A phenylalanine stands on one helix of the target, a YbaB/EbfC family DNA-binding protein from Pseudonocardiaceae. Its aromatic ring has small neighbours, with a glycine one turn before it and a cysteine one turn after.

The target sequence is: MQNGTDDHDLGEMRETYERLADGIRKFRDELTDMRVTADSADGLVSATVSGRGELVELHIDPRVFHAPDSRRLAEQIMGTIRFAAGCARQDVFELAKPFLPPDAEIDRTDVDFDPSLHQLDRALGRTR

The binder is a nanobody of 112 residues, starting from: EVQLVESGGGLVQAGGSLRLSCVASGITSTFDVSAWYRQPPGNERDWVATIGDDVSRRADSVKGRFTVSRDNAKNTLYLQMNSLEPEDTATYYCWDKTGGIWGQGTLVTVSS

Computed backbone of the complex, before any changes:
């Protein structure tokens, strides 16, 4: 005896949810693994940030201690971190684009929530 | 008016080195953010490296092998390429954010 259409419809809904969830998990995993490294021009400072802009690694070359200047070093560290974070924000936006509306703009996008919200809206038939 | 002209490309064997130059002709004090891109034969243009005032970043594929630098007195952007591999074969372009302009490109061919 064949199952009714209710069982078939539930199967389709489950598959749609699983596909959406898998896509979002993959995006989350790529974001978690993202590392963006920038270097100061003199090569004495290197900063690595996560996809969320959080500092993960900071390298300071021992040569800074040959002619110490704590103010200059602090400025280099801050500048290198800011540049890396800006690059990371751009990279995250590019990574998120497949899950965003085609007209999404980086300065108007919440990359933590908008990819999931857009995919859910599409699944509910609220957007093209 | 302002033009970007790349040079330094050529044929090199794998493991070799090349230094590319990009000279801005015309009057400009506007090397703010500059970049190198490359276009492998038959493919899309790929980002290679970006340099700002006192900072830089490179694509993962060239990290440890390529170094971007610039000499503002000469209005010149450089790309030092070491440990070249056949996969680095491409036309290399410089780009400058302020002018929003591209150079004409310089061909790099890396033989096995």
């Amino acid at each position: 005896m064949q199952n009714g259409t209710d069982d078939h419809d539930l199967g389709e809904m489950r598959e749609t949810y699983e596909r959406l969830a898998d896509g979002i998990r993959k995006f989350r995993d790529e974001l978690t693994d993202m590392r963006v490294t920038a270097d100061s021009a003199d090569g004495l400072v290197s900063a690595t940030v996560s996809g969320r802009g959080e500092l993960v690694e900071l390298h300071i070359d021992p040569r800074v201690f040959h002619a110490p200047d704590s103010r200059r070093l602090a400025e280099q560290i801050m500048g290198t971190i800011r540049f890396a974070a800006g690059c990371a924000r751009q990279d995250v936006f590019e990574l998120a684009k497949p899950f965003l509306p085609p007209d999404a703009e980086i300065d108007r996008t919440d990359v933590d929530f908008d990819p999931s919200l857009h995919q859910l809206d599409r699944a509910l038939g609220r957007t093209r | 008016e302002v033009q970007l002209v790349e040079s330094g490309g050529g044929l090199v064997q794998a493991g070799g080195s090349l230094r590319l130059s990009c000279v801005a002709s015309g009057i400009t004090s506007t090397f703010d953010v500059s970049a190198w891109y490359r276009q492998p034969p038959g493919n899309e243009r790929d980002w290679v490296a970006t340099i700002g005032d006192d900072v830089s970043r490179r694509a993962d594929s060239v990290k440890g092998r390529f170094t971007v630098s610039r000499d503002n007195a000469k209005n010149t952007l450089y790309l030092q390429m070491n440990s070249l591999e056949p996969e680095d074969t491409a036309t290399y372009y410089c780009w400058d954010k302020t002018g929003g302009i591209w150079g004409q490109g310089t061909l790099v061919t890396v033989s096995s």

All structures and effects on binding described here are computed, and none has been measured. Residues are numbered sequentially along each chain, without an antibody numbering scheme. Each candidate makes one or more replacements in the template, meaning the best design so far. The first template is the starting nanobody, which has no reliably modelled position on the target.

The first candidate carries Asp54Phe in the binder's CDR2 loop and is predicted to diminish binding. A small acidic side chain gives way to a large aromatic one. Neither version settles convincingly on the target, so no particular contact can be blamed.

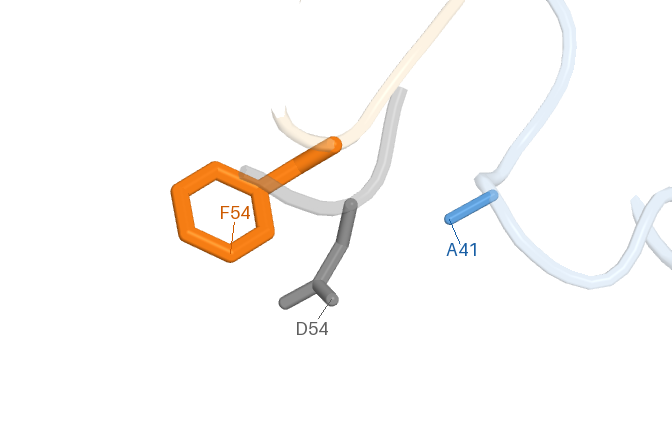
Asp54Phe is shown near target Ala41, with the old side chain in gray, the new one in orange and the target in blue. Throughout, dashed lines are the polar contacts of just the one model drawn; only those that persist from model to model count as bonds in the text.

With Ser56Trp+Arg57Lys, also in CDR2, computed binding goes down. The pair adds a bulky ring at one position and changes the shape of the positive group at the next. The binder's placement remains uncertain, and the two effects cannot be separated.

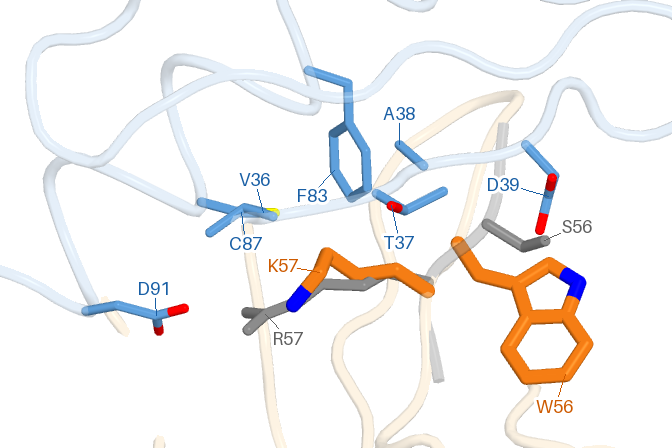
Ser56Trp+Arg57Lys is shown with target residues Val36 to Asp39, Phe83, Cys87 and Asp91.

Arg57Asp is predicted to impair binding. This replacement shortens the side chain and reverses its charge. The result may reflect a preference for a positive residue here, but there is no dependable model of either complex to check that against.

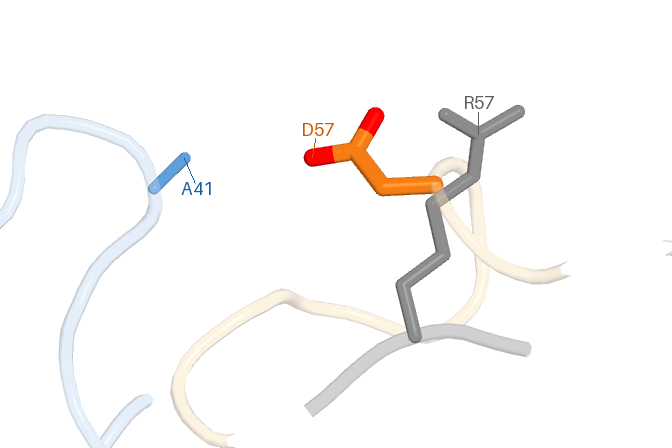
Arg57Asp appears near target Ala41, with the old binder laid onto the new pose.

Asp54Met is predicted to destabilize the complex. Like phenylalanine, methionine removes the negative charge and adds hydrophobic surface, although it is more flexible. Again the binder's position is too uncertain for contacts to explain the result.

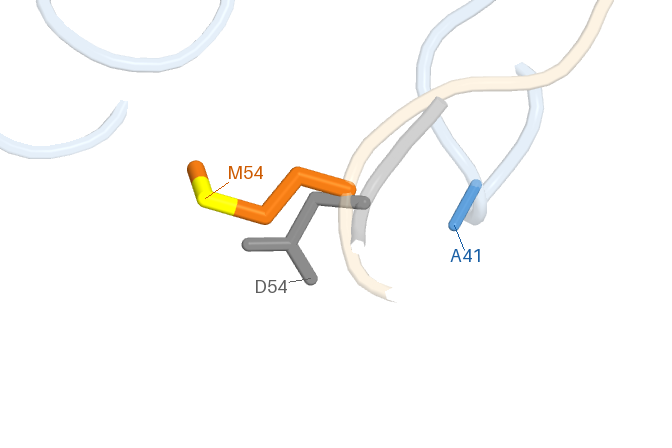
Asp54Met is shown beside target Ala41.

Asp54Glu leaves computed binding about the same, and the starting design remains the template. Glutamate keeps the charge on a slightly longer side chain. Set beside the two hydrophobic replacements, this hints that an acidic or polar residue suits position 54, though there is still no trustworthy placement.

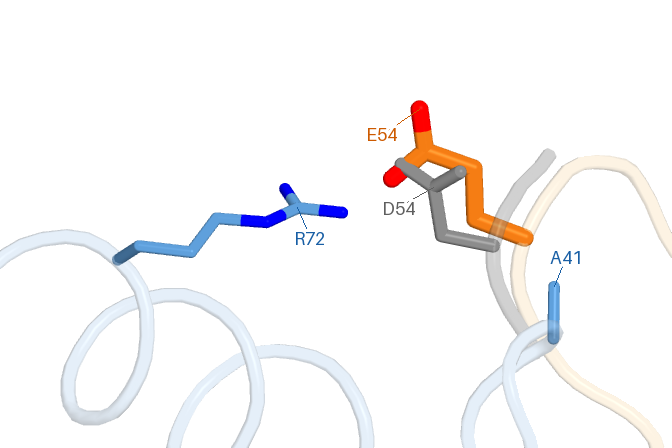
Asp54Glu is shown with target Ala41 and Arg72.

Gly52Lys, in CDR2, is predicted to boost binding greatly. The nanobody now takes up a well-defined position, with Lys52 lying against Phe83, the target's helical phenylalanine. Lysine is usually thought of as a charge, but its long hydrocarbon stem can also cover an aromatic ring. That packing plausibly contributes, and replacing a flexible glycine may also steady the loop. This candidate becomes the template.

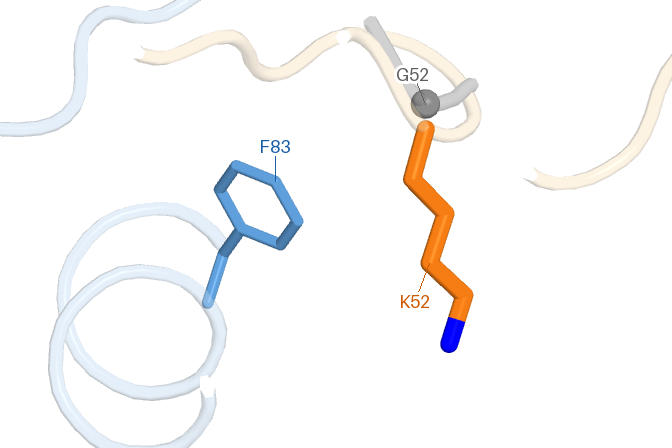
Gly52Lys is shown beside target Phe83.

With Thr50Tyr, at the start of CDR2, the modelled interface deteriorates. Threonine only grazes target Phe83, whereas tyrosine rests on both Phe83 and Cys87. However, the binder shifts, and its Val55 loses contact with target Thr80. The larger ring seems to gain its contacts at the expense of the fit nearby, which is why a replacement has to be judged across the whole interface. Thr50 stays.

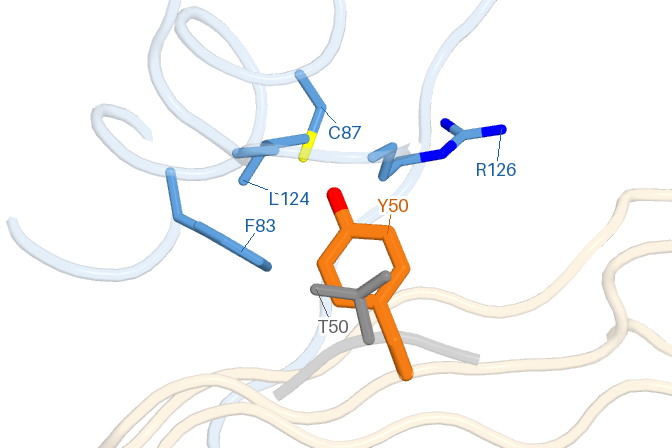
Thr50Tyr is shown with target Phe83, Cys87, Leu124 and Arg126.

Val33Asn+Val55Tyr is predicted to improve binding. Binder position 33, in CDR1, has no lasting contact with the target before or after. In CDR2, Val55 touches target Thr80 and Phe83, and Tyr55 extends that patch to Gly79 as the binder repositions. Glycine leaves room on a helix surface that a flat ring can occupy, making tyrosine the likelier contributor, but this candidate does not isolate it. Both replacements enter the template.

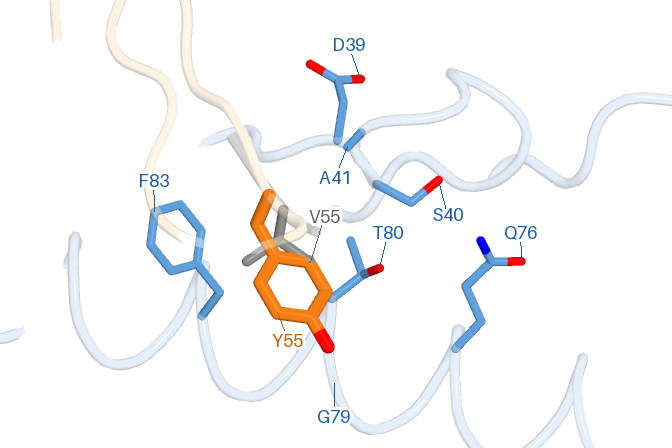
Val55Tyr is shown with target Asp39 to Ala41, Gln76, Gly79, Thr80 and Phe83.

Thr98Asp, in CDR3, makes no appreciable difference to predicted binding. Neither threonine nor aspartate engages the target consistently, so the added charge has no evident partner. The replacement is not kept.

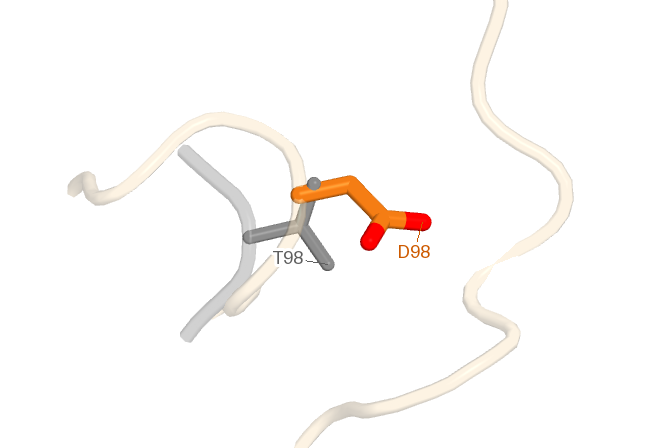
Thr98Asp is shown with no target residue close enough to be drawn.

Ser56Gly is predicted to diminish binding. The backbone of binder residue 56 forms a hydrogen bond with the backbone of target Asp39, on a strand, and glycine preserves it. The changes appear on either side: binder Tyr55 gains contact with target Ser40, while binder Arg57 loses contact with target Val36. A more flexible backbone may hold these neighbours less precisely. The template keeps serine.

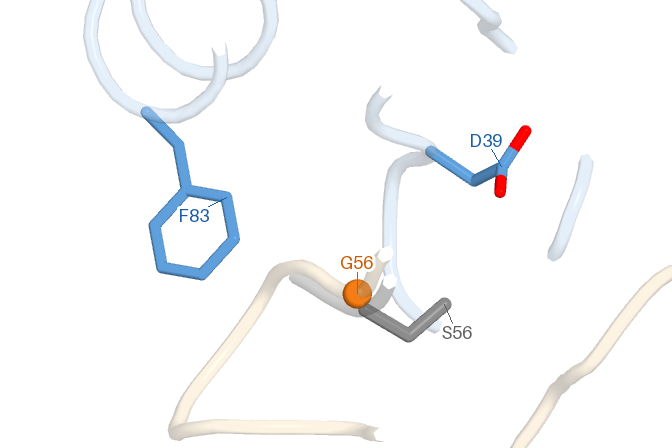
Ser56Gly is shown with target Asp39 and Phe83.

With Asp54Gly+Tyr55Asp, computed binding goes down. Binder Asp54 has a backbone-to-backbone hydrogen bond with target Ala41, but Gly54 only brushes Ser40 and Ala41. Asp55 bonds to the Ala41 backbone and touches target Ser40 and Phe83, giving up the tyrosine's contacts with Gly79 and Thr80. The binder also moves, and its framework residue Lys63 loses both its hydrogen bond and its packing with target Thr37. The new contacts apparently fail to repay these losses, though either replacement could be responsible.

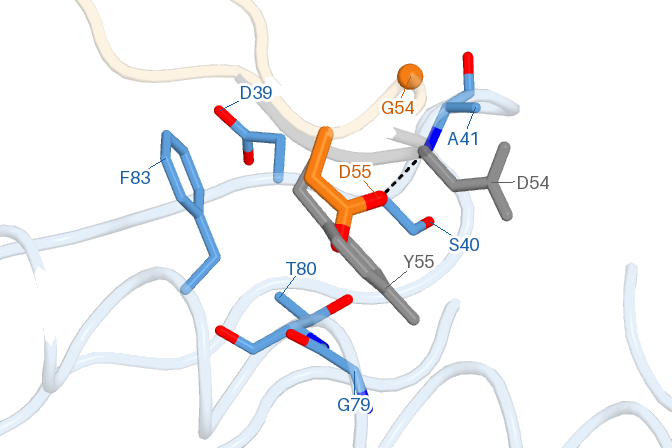
Asp54Gly+Tyr55Asp appears with target Asp39 to Ala41, Gly79, Thr80 and Phe83, with the old binder laid onto the new pose.

Arg57Leu is predicted to destabilize the complex severely. In the template, Arg57 lies against target Val36 and Cys87 and forms a salt bridge with Asp91. Leucine finds hydrophobic contacts with target Ala38, Phe83 and Cys87 but cannot pair with the acid. A new salt bridge between binder Lys63 and the target's Glu57 does not rescue the candidate. Arginine probably suits this spot because it can cross a nonpolar patch and deliver a charge at the far side.

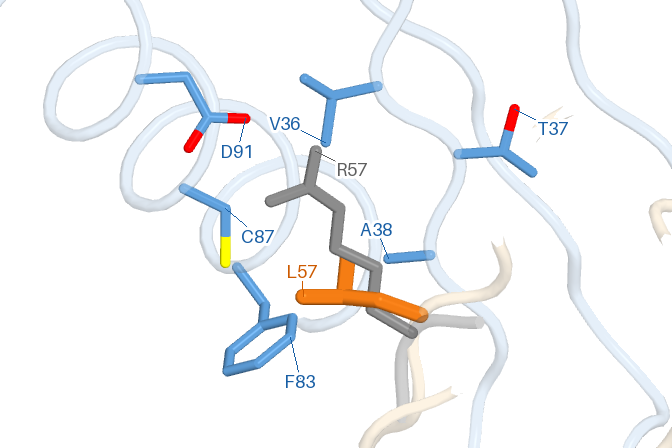
Arg57Leu is shown with target Val36 to Ala38, Phe83, Cys87 and Asp91.

With Arg57Met, computed binding falls sharply. The arginine's packing and salt bridge give way to a complex that can no longer be modelled with confidence. Methionine is long and flexible but uncharged, so a similar stem alone appears insufficient at this position.

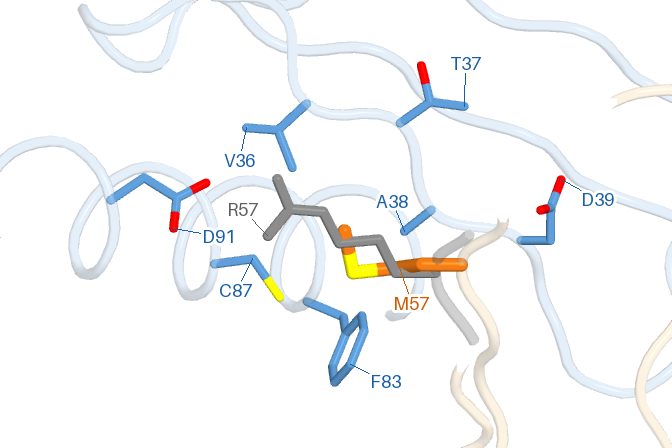
Arg57Met is shown with target Val36 to Asp39, Phe83, Cys87 and Asp91.

Tyr55Leu is predicted to impair binding greatly. Leucine touches the same target residues as tyrosine, namely Gly79, Thr80 and Phe83, so the identity of the partners does not explain the loss. One possibility is that a broad, flat ring fits this stretch of helix more closely than a branched aliphatic side chain does. Tyr55 is retained.

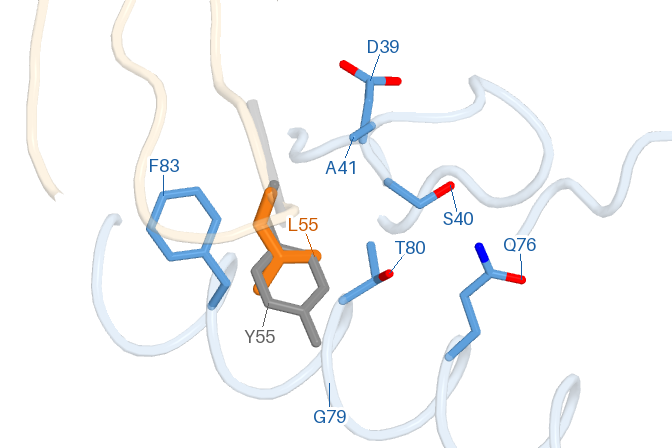
Tyr55Leu is shown with target Asp39 to Ala41, Gln76, Gly79, Thr80 and Phe83.

Under Lys52Leu+Arg57Ser, the modelled interface deteriorates drastically. The pair removes both the lysine that lies on target Phe83 and the arginine that reaches Val36, Cys87 and Asp91, and the binder no longer has a reliable position. Since other replacements of Arg57 are damaging by themselves, this says little about whether leucine could serve at position 52.

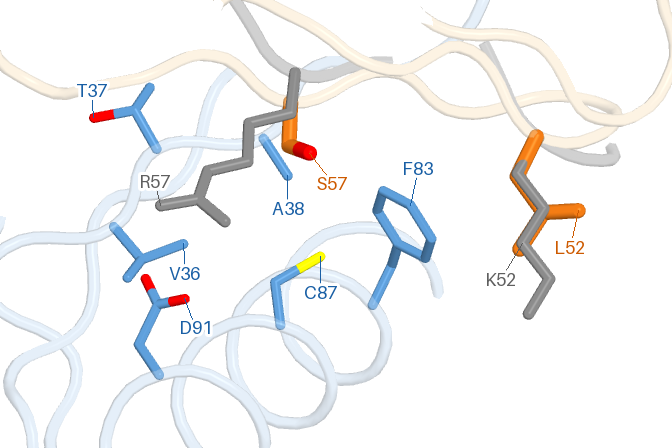
Lys52Leu+Arg57Ser is shown with target Val36 to Ala38, Phe83, Cys87 and Asp91.

Arg57Asn is predicted to diminish binding. The short, neutral asparagine rests against target Ala38 and Phe83, losing the contacts with Val36 and Cys87 and the salt bridge to Asp91. This again points to a need for reach and positive charge. The contacts do not reveal why the penalty is smaller than for leucine or methionine.

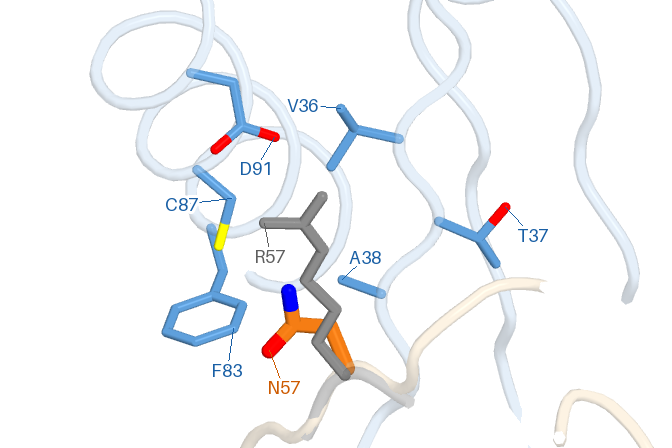
Arg57Asn is shown with target Val36 to Ala38, Phe83, Cys87 and Asp91.

Ser56Val is predicted to stabilize the complex. Valine keeps the backbone hydrogen bond with target Asp39 and adds packing against Ala41. Its branched side chain also favors an extended backbone, which may help this segment pair with the target strand. That reading fits the order seen here, with valine ahead of serine and serine ahead of glycine. Val56 joins the template.

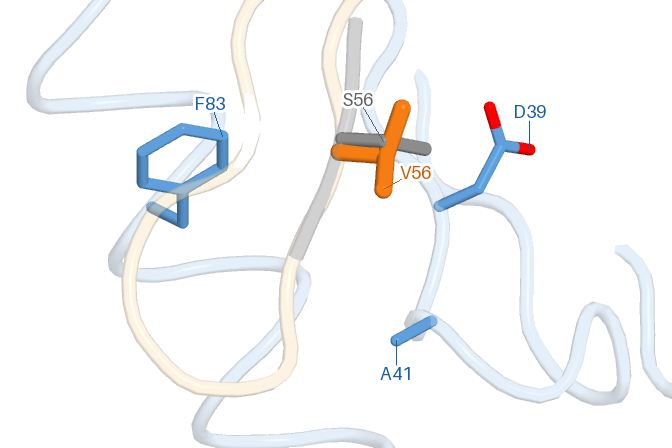
Ser56Val is shown with target Asp39, Ala41 and Phe83.

With Asp54Leu+Arg57Ser, computed binding goes down steeply. Leu54 preserves the backbone hydrogen bond with target Ala41. Ser57 forms a hydrogen bond to the backbone of target Thr37, but the arginine's contacts with Val36, Cys87 and Asp91 are gone. The single replacements at position 57 make the loss of arginine the likelier cause, although a cost from Leu54 cannot be excluded. Neither is kept.

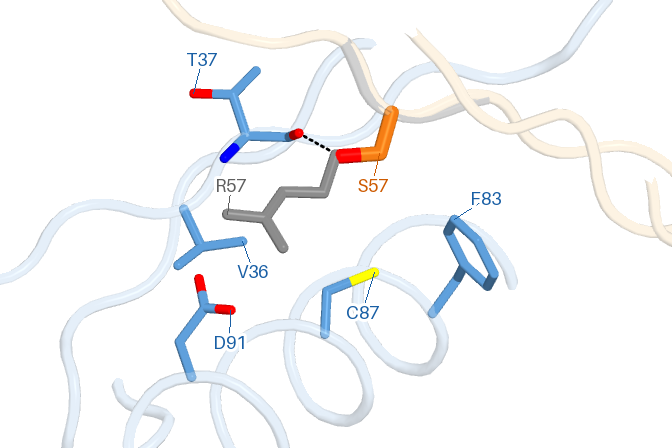
Arg57Ser is shown with target Val36, Thr37, Phe83, Cys87 and Asp91.

Lys97Asn+Thr98Asp leaves predicted binding essentially unchanged. The pair makes CDR3 more negative, but neither position has a persistent contact with the target in either version. The template stays as it is.

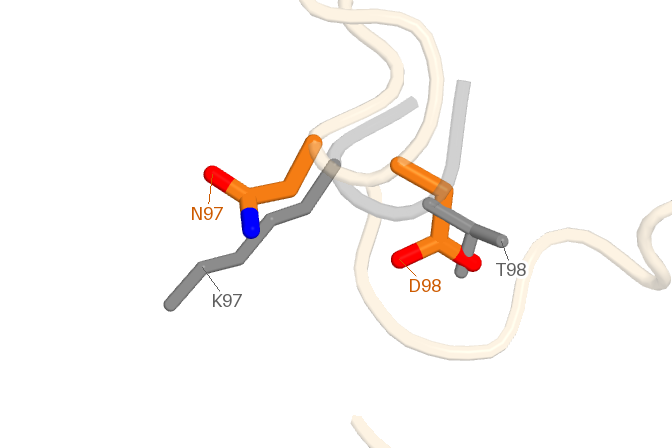
Lys97Asn+Thr98Asp is shown with no target residue near enough to be drawn.

The best design overall carries Val33Asn+Gly52Lys+Val55Tyr+Ser56Val. It is predicted to bind far better than the starting nanobody, and its interface is modelled with confidence.

Its sequence is: EVQLVESGGGLVQAGGSLRLSCVASGITSTFDNSAWYRQPPGNERDWVATIKDDYVRRADSVKGRFTVSRDNAKNTLYLQMNSLEPEDTATYYCWDKTGGIWGQGTLVTVSS

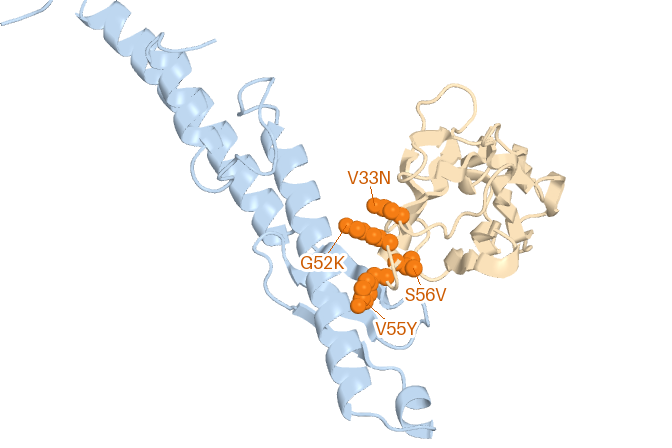
The whole final complex is shown with the target in pale blue, the binder in pale orange and the side chains that differ from the start as orange spheres.

For this target, the predictions favor a binder whose CDR2 covers the helix around Phe83 while pairing its backbone with the neighbouring strand. On the helix, they favor lysine over glycine at binder position 52, where it lies against target Phe83, and an aromatic tyrosine at position 55, spanning target Gly79, Thr80 and Phe83. At position 57 they favor arginine, which combines packing against target Val36 and Cys87 with a salt bridge to Asp91.

Along the strand and the loop that follows it, the backbones of binder residues 56 and 54 bond to target Asp39 and Ala41, respectively. A small, branched hydrophobic residue such as valine is preferred at 56, while weaker evidence supports keeping an acid at 54. Binder Arg58 forms a salt bridge with target Asp39, and framework Lys63 bonds to and rests against target Thr37, though neither binder residue is tested by replacement.

The predictions argue against removing the arginine at 57, exchanging the ring at 55 for leucine, putting glycine at 56 or adding a bulky tyrosine at 50, and they show no benefit from the charge changes tried at CDR3 positions 97 and 98. They favor extra packing where it leaves the backbone pairing, the coverage of the helix and the salt bridge to target Asp91 intact.